Student: The target is ketoisovalerate oxidoreductase from the Parcubacteria group.

Target sequence: MIKRLEKKLNICIAGEGGQGVQTIAKVIVNTAFQQNLEATYVPNYGVEQRGGVSIAFVRLADQHISYPKFETADVAILLSDRSYERIKQHIGQQTKVIYNKDFITRRLPFKFKGYRFDQLANDLGEHRVFNMLILGKLVKMINIFELEDIINTTHQKFASKYEKNQKLKEFNAQAIEMGYQLK

Starting minibinder: MRRRTKYIFRFRNDNDDKSAIAVVYVDDGGRITEMRVIFRKGSPRNFDFDLDAIEDYVREALRRLR

Predicted complex (target, then binder):
């Protein structure tokens, strides 16, 4: 089920509060743990996080991870101008970077790929699932999980909300699938 | 330098075959200033807790100390 992971995989997700940064990170880490990978999770805390910046650092590996922090990310997701300033030192030449065009207004390096995640969620008929589109794209980029396992972990996390809104379950799954297929 | 209290929470599933460690720093006002969660894989694969459960436990445990 898990594709082989020869190196530690370093993931940085950065945005604002309310954009689902921690939700994306938690689904990835919970799925990794369920699939018997080593994983670490470091969310942002402290005074400099005032004003709504939300950041998560995730490491995944087949082998022991003795230190949960990293200098350079393999994958970075940028959801706001302000959060980019906080994590840009973690972006190196090999870092694959995607960003949300709907919220980023600054100029970014040409090699970063932008997507209109909010517009795509609106096109699906449920704006609340824009973070699930991002999750799906991230899953494709890291290429170590089966998509169905990510959808199942998401269902577990949202089980109580789904009891009251079955359409949300379908929207979340559709958004994850769409994000996974984005070029 | 500001004083911070370090707490270490250790989690194991019912079969004691998977674990997690949460390292948490708390300032004098009782606020969490840093948290790191490290999951350790085991055998067999059994999963009785996740990040939300760990966070809920840590916050409740810290609340009872204050």

All structures and effects on binding here are model predictions, with no experiment behind them. What does the binder mutant with G42L and F47A do?

Tutor: It is predicted to bind far worse, with no reliable placement on the target. In the starting design, the backbone of loop residue G42 hydrogen-bonds to target N36, and F47 lies against target F33. Leucine may restrict the loop, and alanine gives up an aromatic contact, so either could be responsible. The starting design remains our template.

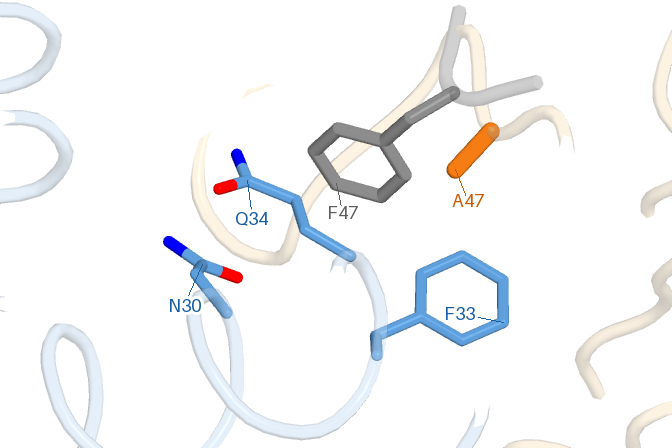
F47A near target N30, F33 and Q34, with the old side chain gray, the new one orange and target residues blue. Each close-up shows one of several predicted models, with close polar atoms joined by dashes; a bond that most other predictions lack is treated as absent in the text.

Student: What about F39I, G42M, F47R and E55W?

Tutor: Predicted affinity decreases sharply, and no dependable complex emerges. Binder F39, on the third strand, normally sits against target V29, F33 and A39, while E55, on the helix, forms a salt bridge with target K26. The mutations remove that ring and that charge along with G42 and F47, so their effects cannot be separated.

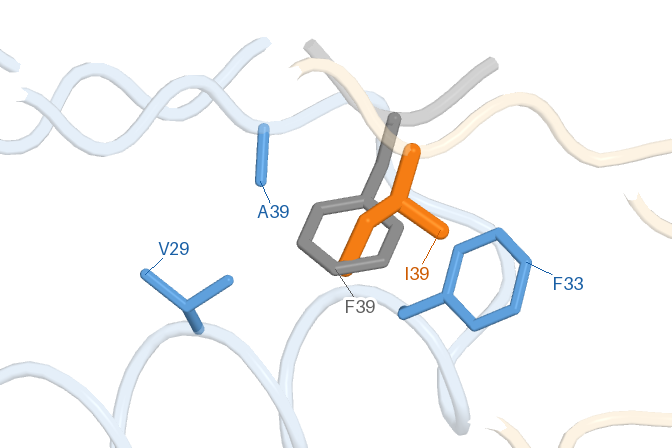
F39I with target V29, F33 and A39.

Student: How do S19L, M35L and F39W fare?

Tutor: They are computed to be unfavorable. Binder L19 only grazes target F33, as serine does, and L35 touches target P43 as well as Y45. W39 keeps the phenylalanine's contacts, but the binder shifts: its K18 loses hold of target F33, and its R40 loses a hydrogen bond to target H64. The larger ring may be displacing the strand.

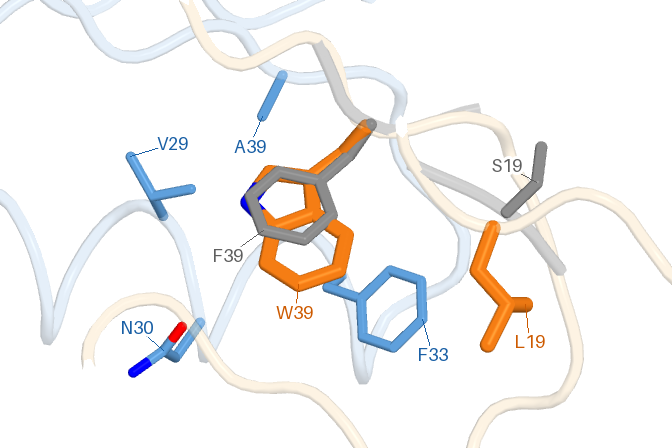
F39W and S19L with target V29, N30, F33 and A39.

Student: And R31Q, I32V and K41N?

Tutor: That combination is predicted to be severely damaging, leaving the binder's position uncertain. Binder R31 has no lasting contact, but I32 rests on target Y45. Binder K41 runs along target N36, L37 and E38 and hydrogen-bonds to E38 and the D62 backbone. Asparagine may be too short for that acidic stretch, though valine also offers Y45 less surface.

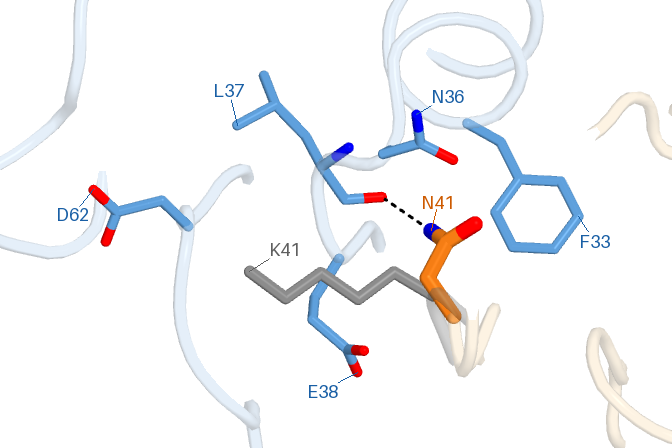
K41N with target F33, N36, L37, E38 and D62.

Student: What happens with S19E, E34R and D50S?

Tutor: The mutant is predicted to bind much worse and finds no convincing pose. Binder S19 and D50 are marginal contacts, whereas E34 forms a salt bridge with target K69. Arginine would turn that attraction into repulsion, a plausible cause that is not tested alone.

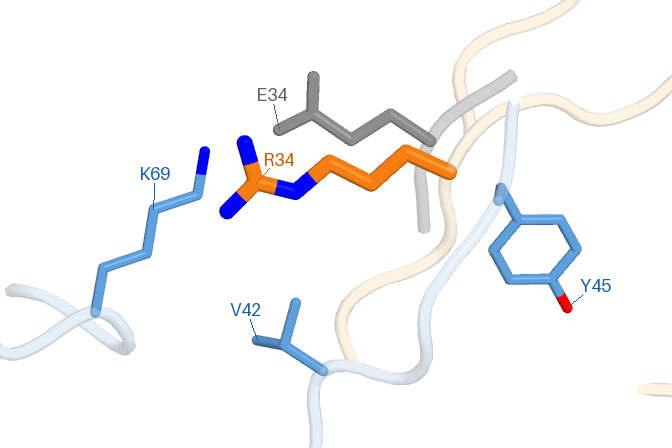
E34R, with the mutant laid onto the template's pose, near target V42, Y45 and K69.

Student: Suppose we make K18Y, M35A and E55F.

Tutor: Predicted affinity decreases steeply, again without a trustworthy complex. In the template, K18 lies on target F33 and hydrogen-bonds to its backbone, M35 covers target Y45, and E55 pairs with target K26. The new rings cannot reproduce the charged side chains, and alanine probably leaves Y45 less covered.

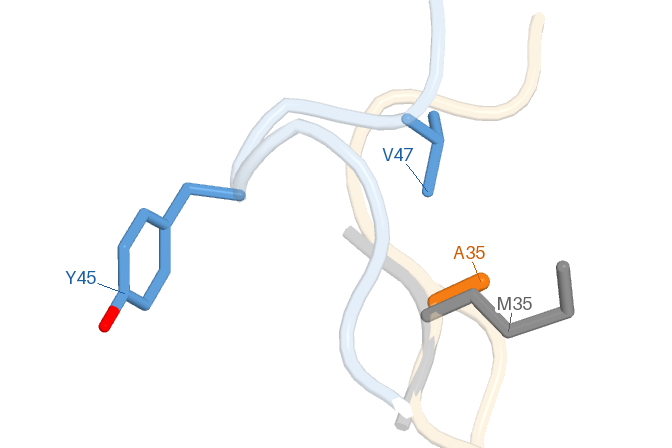
M35A with target Y45 and V47.

Student: What is the effect of E34Q, F39H, R40A and G42A?

Tutor: They are computed to be strongly unfavorable, and the binding geometry is unresolved. Binder E34 and R40 lose the charges that pair with target K69 and E38. Histidine brings a polar ring to the hydrophobic patch at target V29 and F33, and even alanine could constrain the glycine loop. Any of these might contribute.

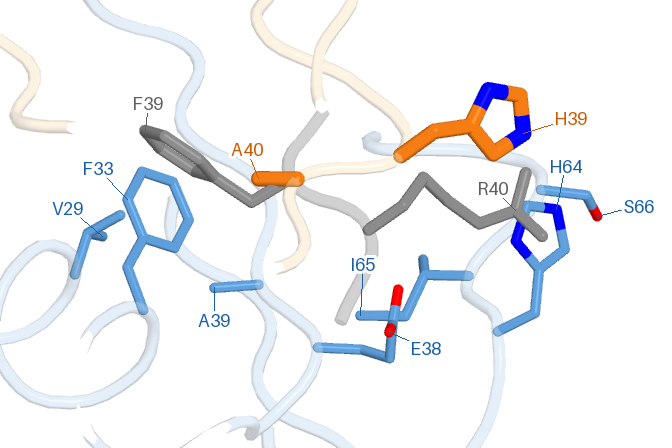
F39H and R40A with target V29, F33, E38, A39, H64, I65 and S66.

Student: How about G42R with R59Y?

Tutor: This pair is predicted to be highly damaging, with no credible docking. Binder R59, on the helix, only brushes target Y45, so suspicion falls more on G42. Glycine allows backbone angles that other residues resist, which may help the loop meet target N36.

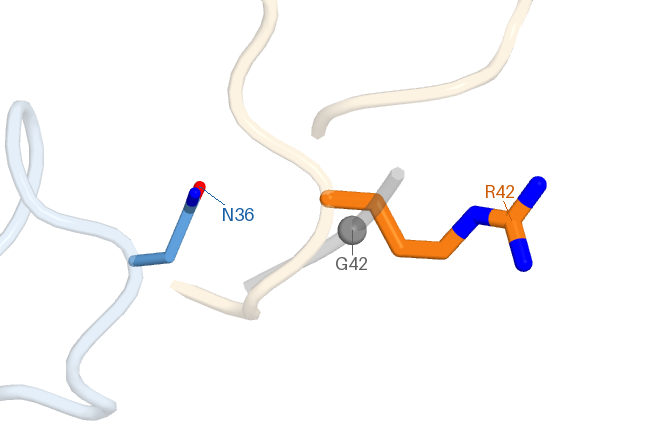
G42R beside target N36.

Student: What do M35Y and R36S do?

Tutor: Predicted affinity increases greatly. Both sit on the binder's third strand. Methionine contacts only target Y45, while tyrosine spreads across Y41, P43 and Y45. Serine gives up most of arginine's packing on target V42 and P68, but removes a positive charge beside target K69. Broader aromatic contact and less repulsion could both help. Elsewhere, binder L51 gains packing on target N30, and V37 loses its packing on target Y41. This mutant becomes the template.

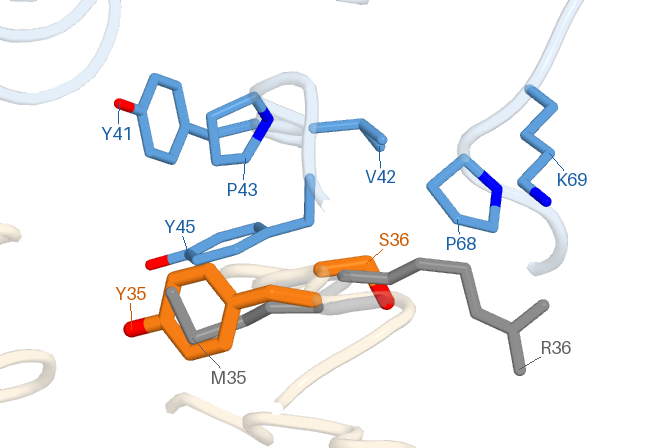
M35Y and R36S with target Y41, V42, P43, Y45, P68 and K69.

Student: On that template, what about D52E and R59K?

Tutor: They are predicted to be tolerated, with essentially no change. On the binder's helix, D52 bridges target K26 and K157. The longer glutamate keeps K157 but trades K26 for a hydrogen bond to target N30. Lysine loses the hydrogen bond that binder R59 makes to target Y45 in this template. These contacts seem adjustable, and the template stays as it is.

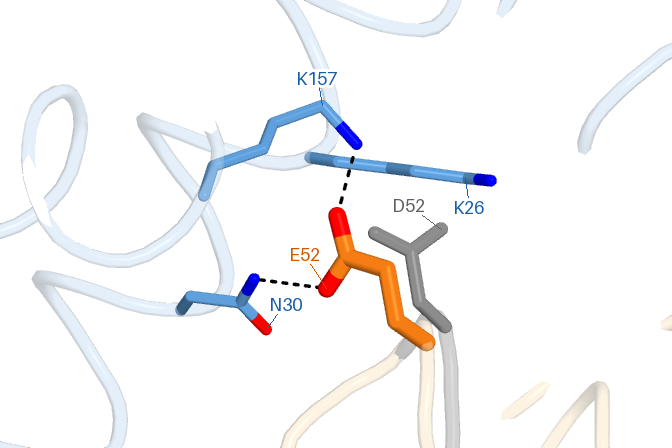
D52E with target K26, N30 and K157.

Student: And S19K, I38T and R59K?

Tutor: This mutant is predicted to bind better and becomes the template. Binder K19 only skims target F33, and K59 again gives up the bond to target Y45. T38 keeps isoleucine's contact with target T40 but not P68, and its branched shape suits a strand. Binder R40 gains a hydrogen bond to the target I65 backbone, while K18 loses its bond to target F33 and F39 its packing on target A39. The contacts do not clearly explain the gain.

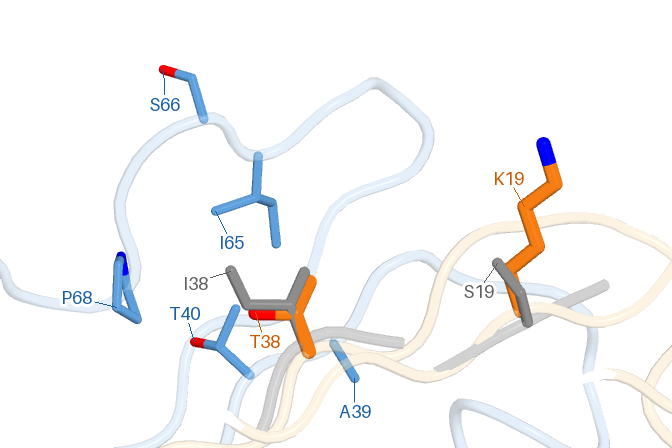
I38T and S19K with target A39, T40, I65, S66 and P68.

Student: What comes of R31H, N46H, F49I and L51M?

Tutor: Predicted affinity decreases. Binder positions 31 and 46 have no persistent target contact before or after, and 49 stays at the fringe of target F33. On the binder's helix, M51 retains leucine's contacts with target K26, N30 and Y41 but loses V29, and E55 loses a hydrogen bond to target Y45. Branched leucine may fill this hollow better.

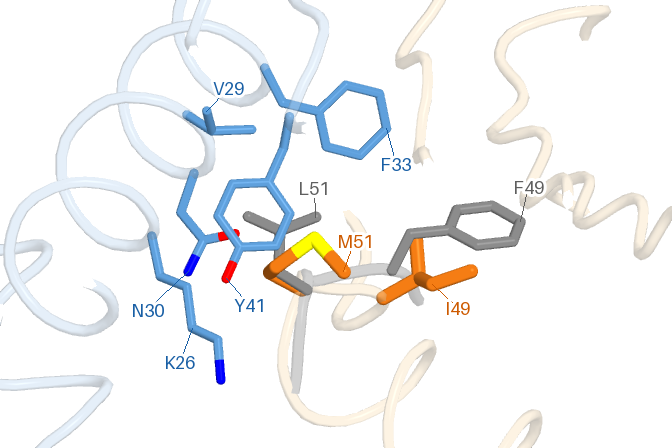
L51M and F49I with target K26, V29, N30, F33 and Y41.

Student: How does the mutant with V24A, D28E, S43L and F49P compare?

Tutor: It is predicted to be advantageous, and we carry it forward as the template. Binder positions 24 and 28 stay off the target. L43 rests against target N36, which serine hardly reaches, while P49 gives up a faint contact with target F33. Binder R45 now lies on target F33 and Q34, although E55 loses its salt bridge with target K26. Proline may reshape the loop helpfully, but no single mutation can be credited.

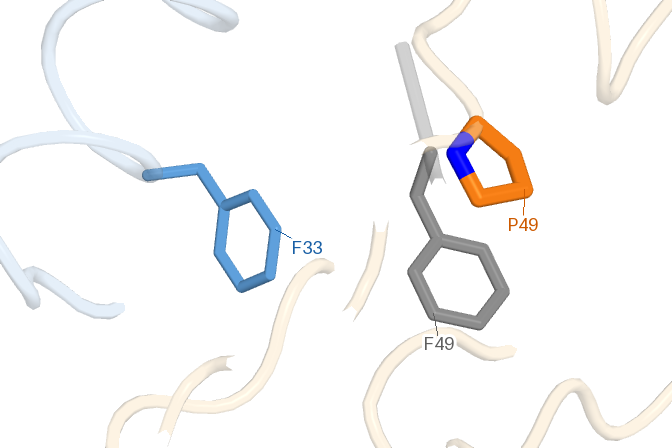
F49P near target F33.

Student: What about V37A and G42R?

Tutor: Together they are computed to be very unfavorable. Binder A37 keeps the backbone hydrogen bond to target Y41, and R42 keeps the one to target N36 while adding contact with F33. Binder K41 also gains contacts with target D62. However, L43 comes off target N36, and R45 off target F33 and Q34. Arginine may disturb the loop, and alanine may weaken the strand. Every mutant replacing G42 is predicted to bind far worse, though each carries other mutations.

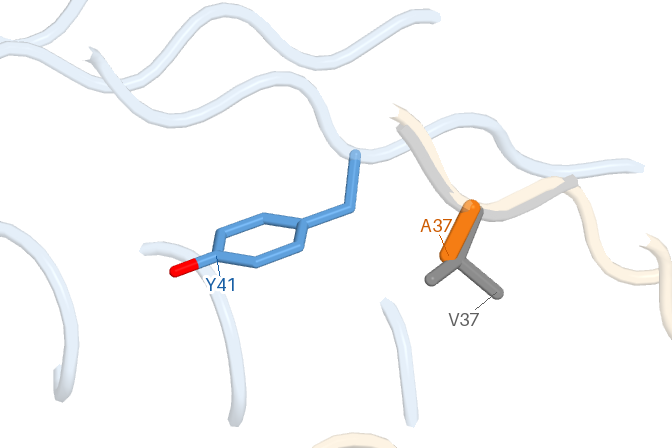
V37A beside target Y41.

Student: What follows from I32V, F39V, F47L and E55N?

Tutor: The result is predicted to bind much worse. Binder V32 no longer rests on target Y45, V39 keeps target F33 but misses V29, and L47 scarcely reaches F33. N55 loses glutamate's hydrogen bond to target Y45. Binder K41 gains a bond to the target D62 backbone, but R40 loses target E38 and I65, and L43 loses target N36. The smaller side chains probably leave the hydrophobic surfaces underfilled.

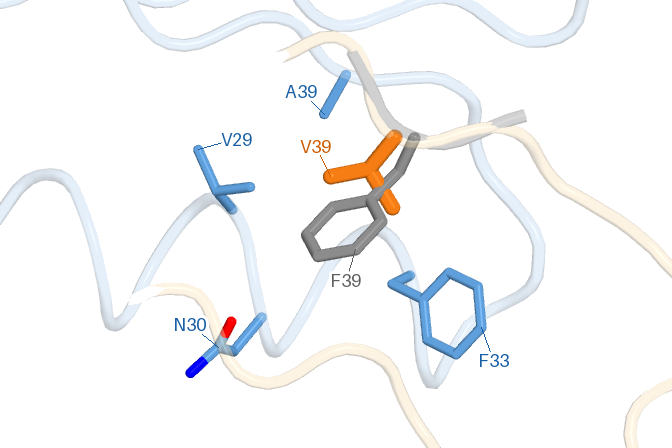
F39V with target V29, N30, F33 and A39.

Student: And R45N with D50W?

Tutor: Predicted affinity decreases substantially. Binder R45 stretches over target F33 and Q34, whereas the shorter asparagine makes no stable contact. D50 just brushes target N30, and tryptophan finds no partner. Binder L43 also leaves target N36, and added contacts from R40 to target E38 and K41 to target D62 apparently do not compensate. Either mutation could unsettle the loop.

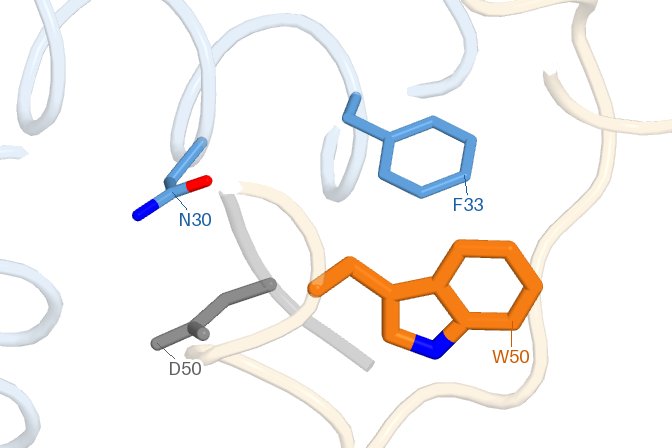
D50W near target N30 and F33.

Student: Which design is best overall?

Tutor: The template carrying S19K, V24A, D28E, M35Y, R36S, I38T, S43L, F49P and R59K. It is predicted to bind far better than the starting design, with a confidently modelled interface.

Its sequence: MRRRTKYIFRFRNDNDDKKAIAVAYVDEGGRITEYSVTFRKGLPRNFDPDLDAIEDYVKEALRRLR

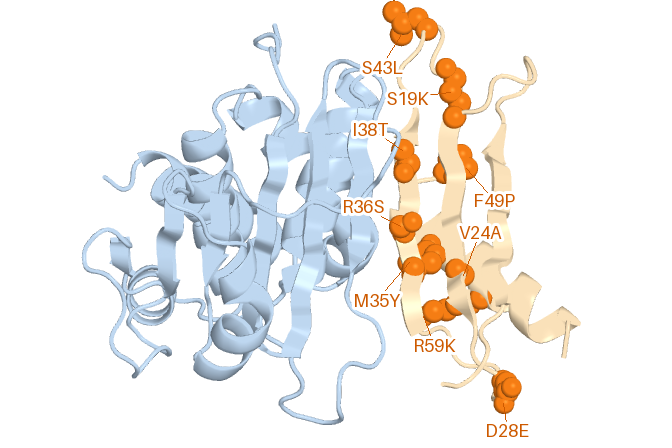
The final complex, with the target pale blue, the binder pale orange and side chains that differ from the start as orange spheres.

Student: So what does this target want from a binder?

Tutor: The predictions favor a binder strand whose V37 and F39 pair backbones with target Y41 and A39, flanked by hydrophobic contacts. On one side, they favor phenylalanines at binder 39 and 47 against target F33, with F39 and L51 covering target V29. On the other, they favor I32 on target Y45 and tyrosine at 35 across target P43 and Y45, next to a small, uncharged residue at 36.

They also favor complementary charges: binder E34 facing target K69, R40 and K41 facing target E38 and D62, and an acid at 52 facing target K157. In the loop, they favor glycine at 42, with L43 on target N36 and the long R45 on target F33 and Q34.

They disfavor replacing G42 or F39, shrinking the hydrophobic contacts, and placing positive charge near target K69. Since every mutant combines several mutations, each of these preferences is an inference.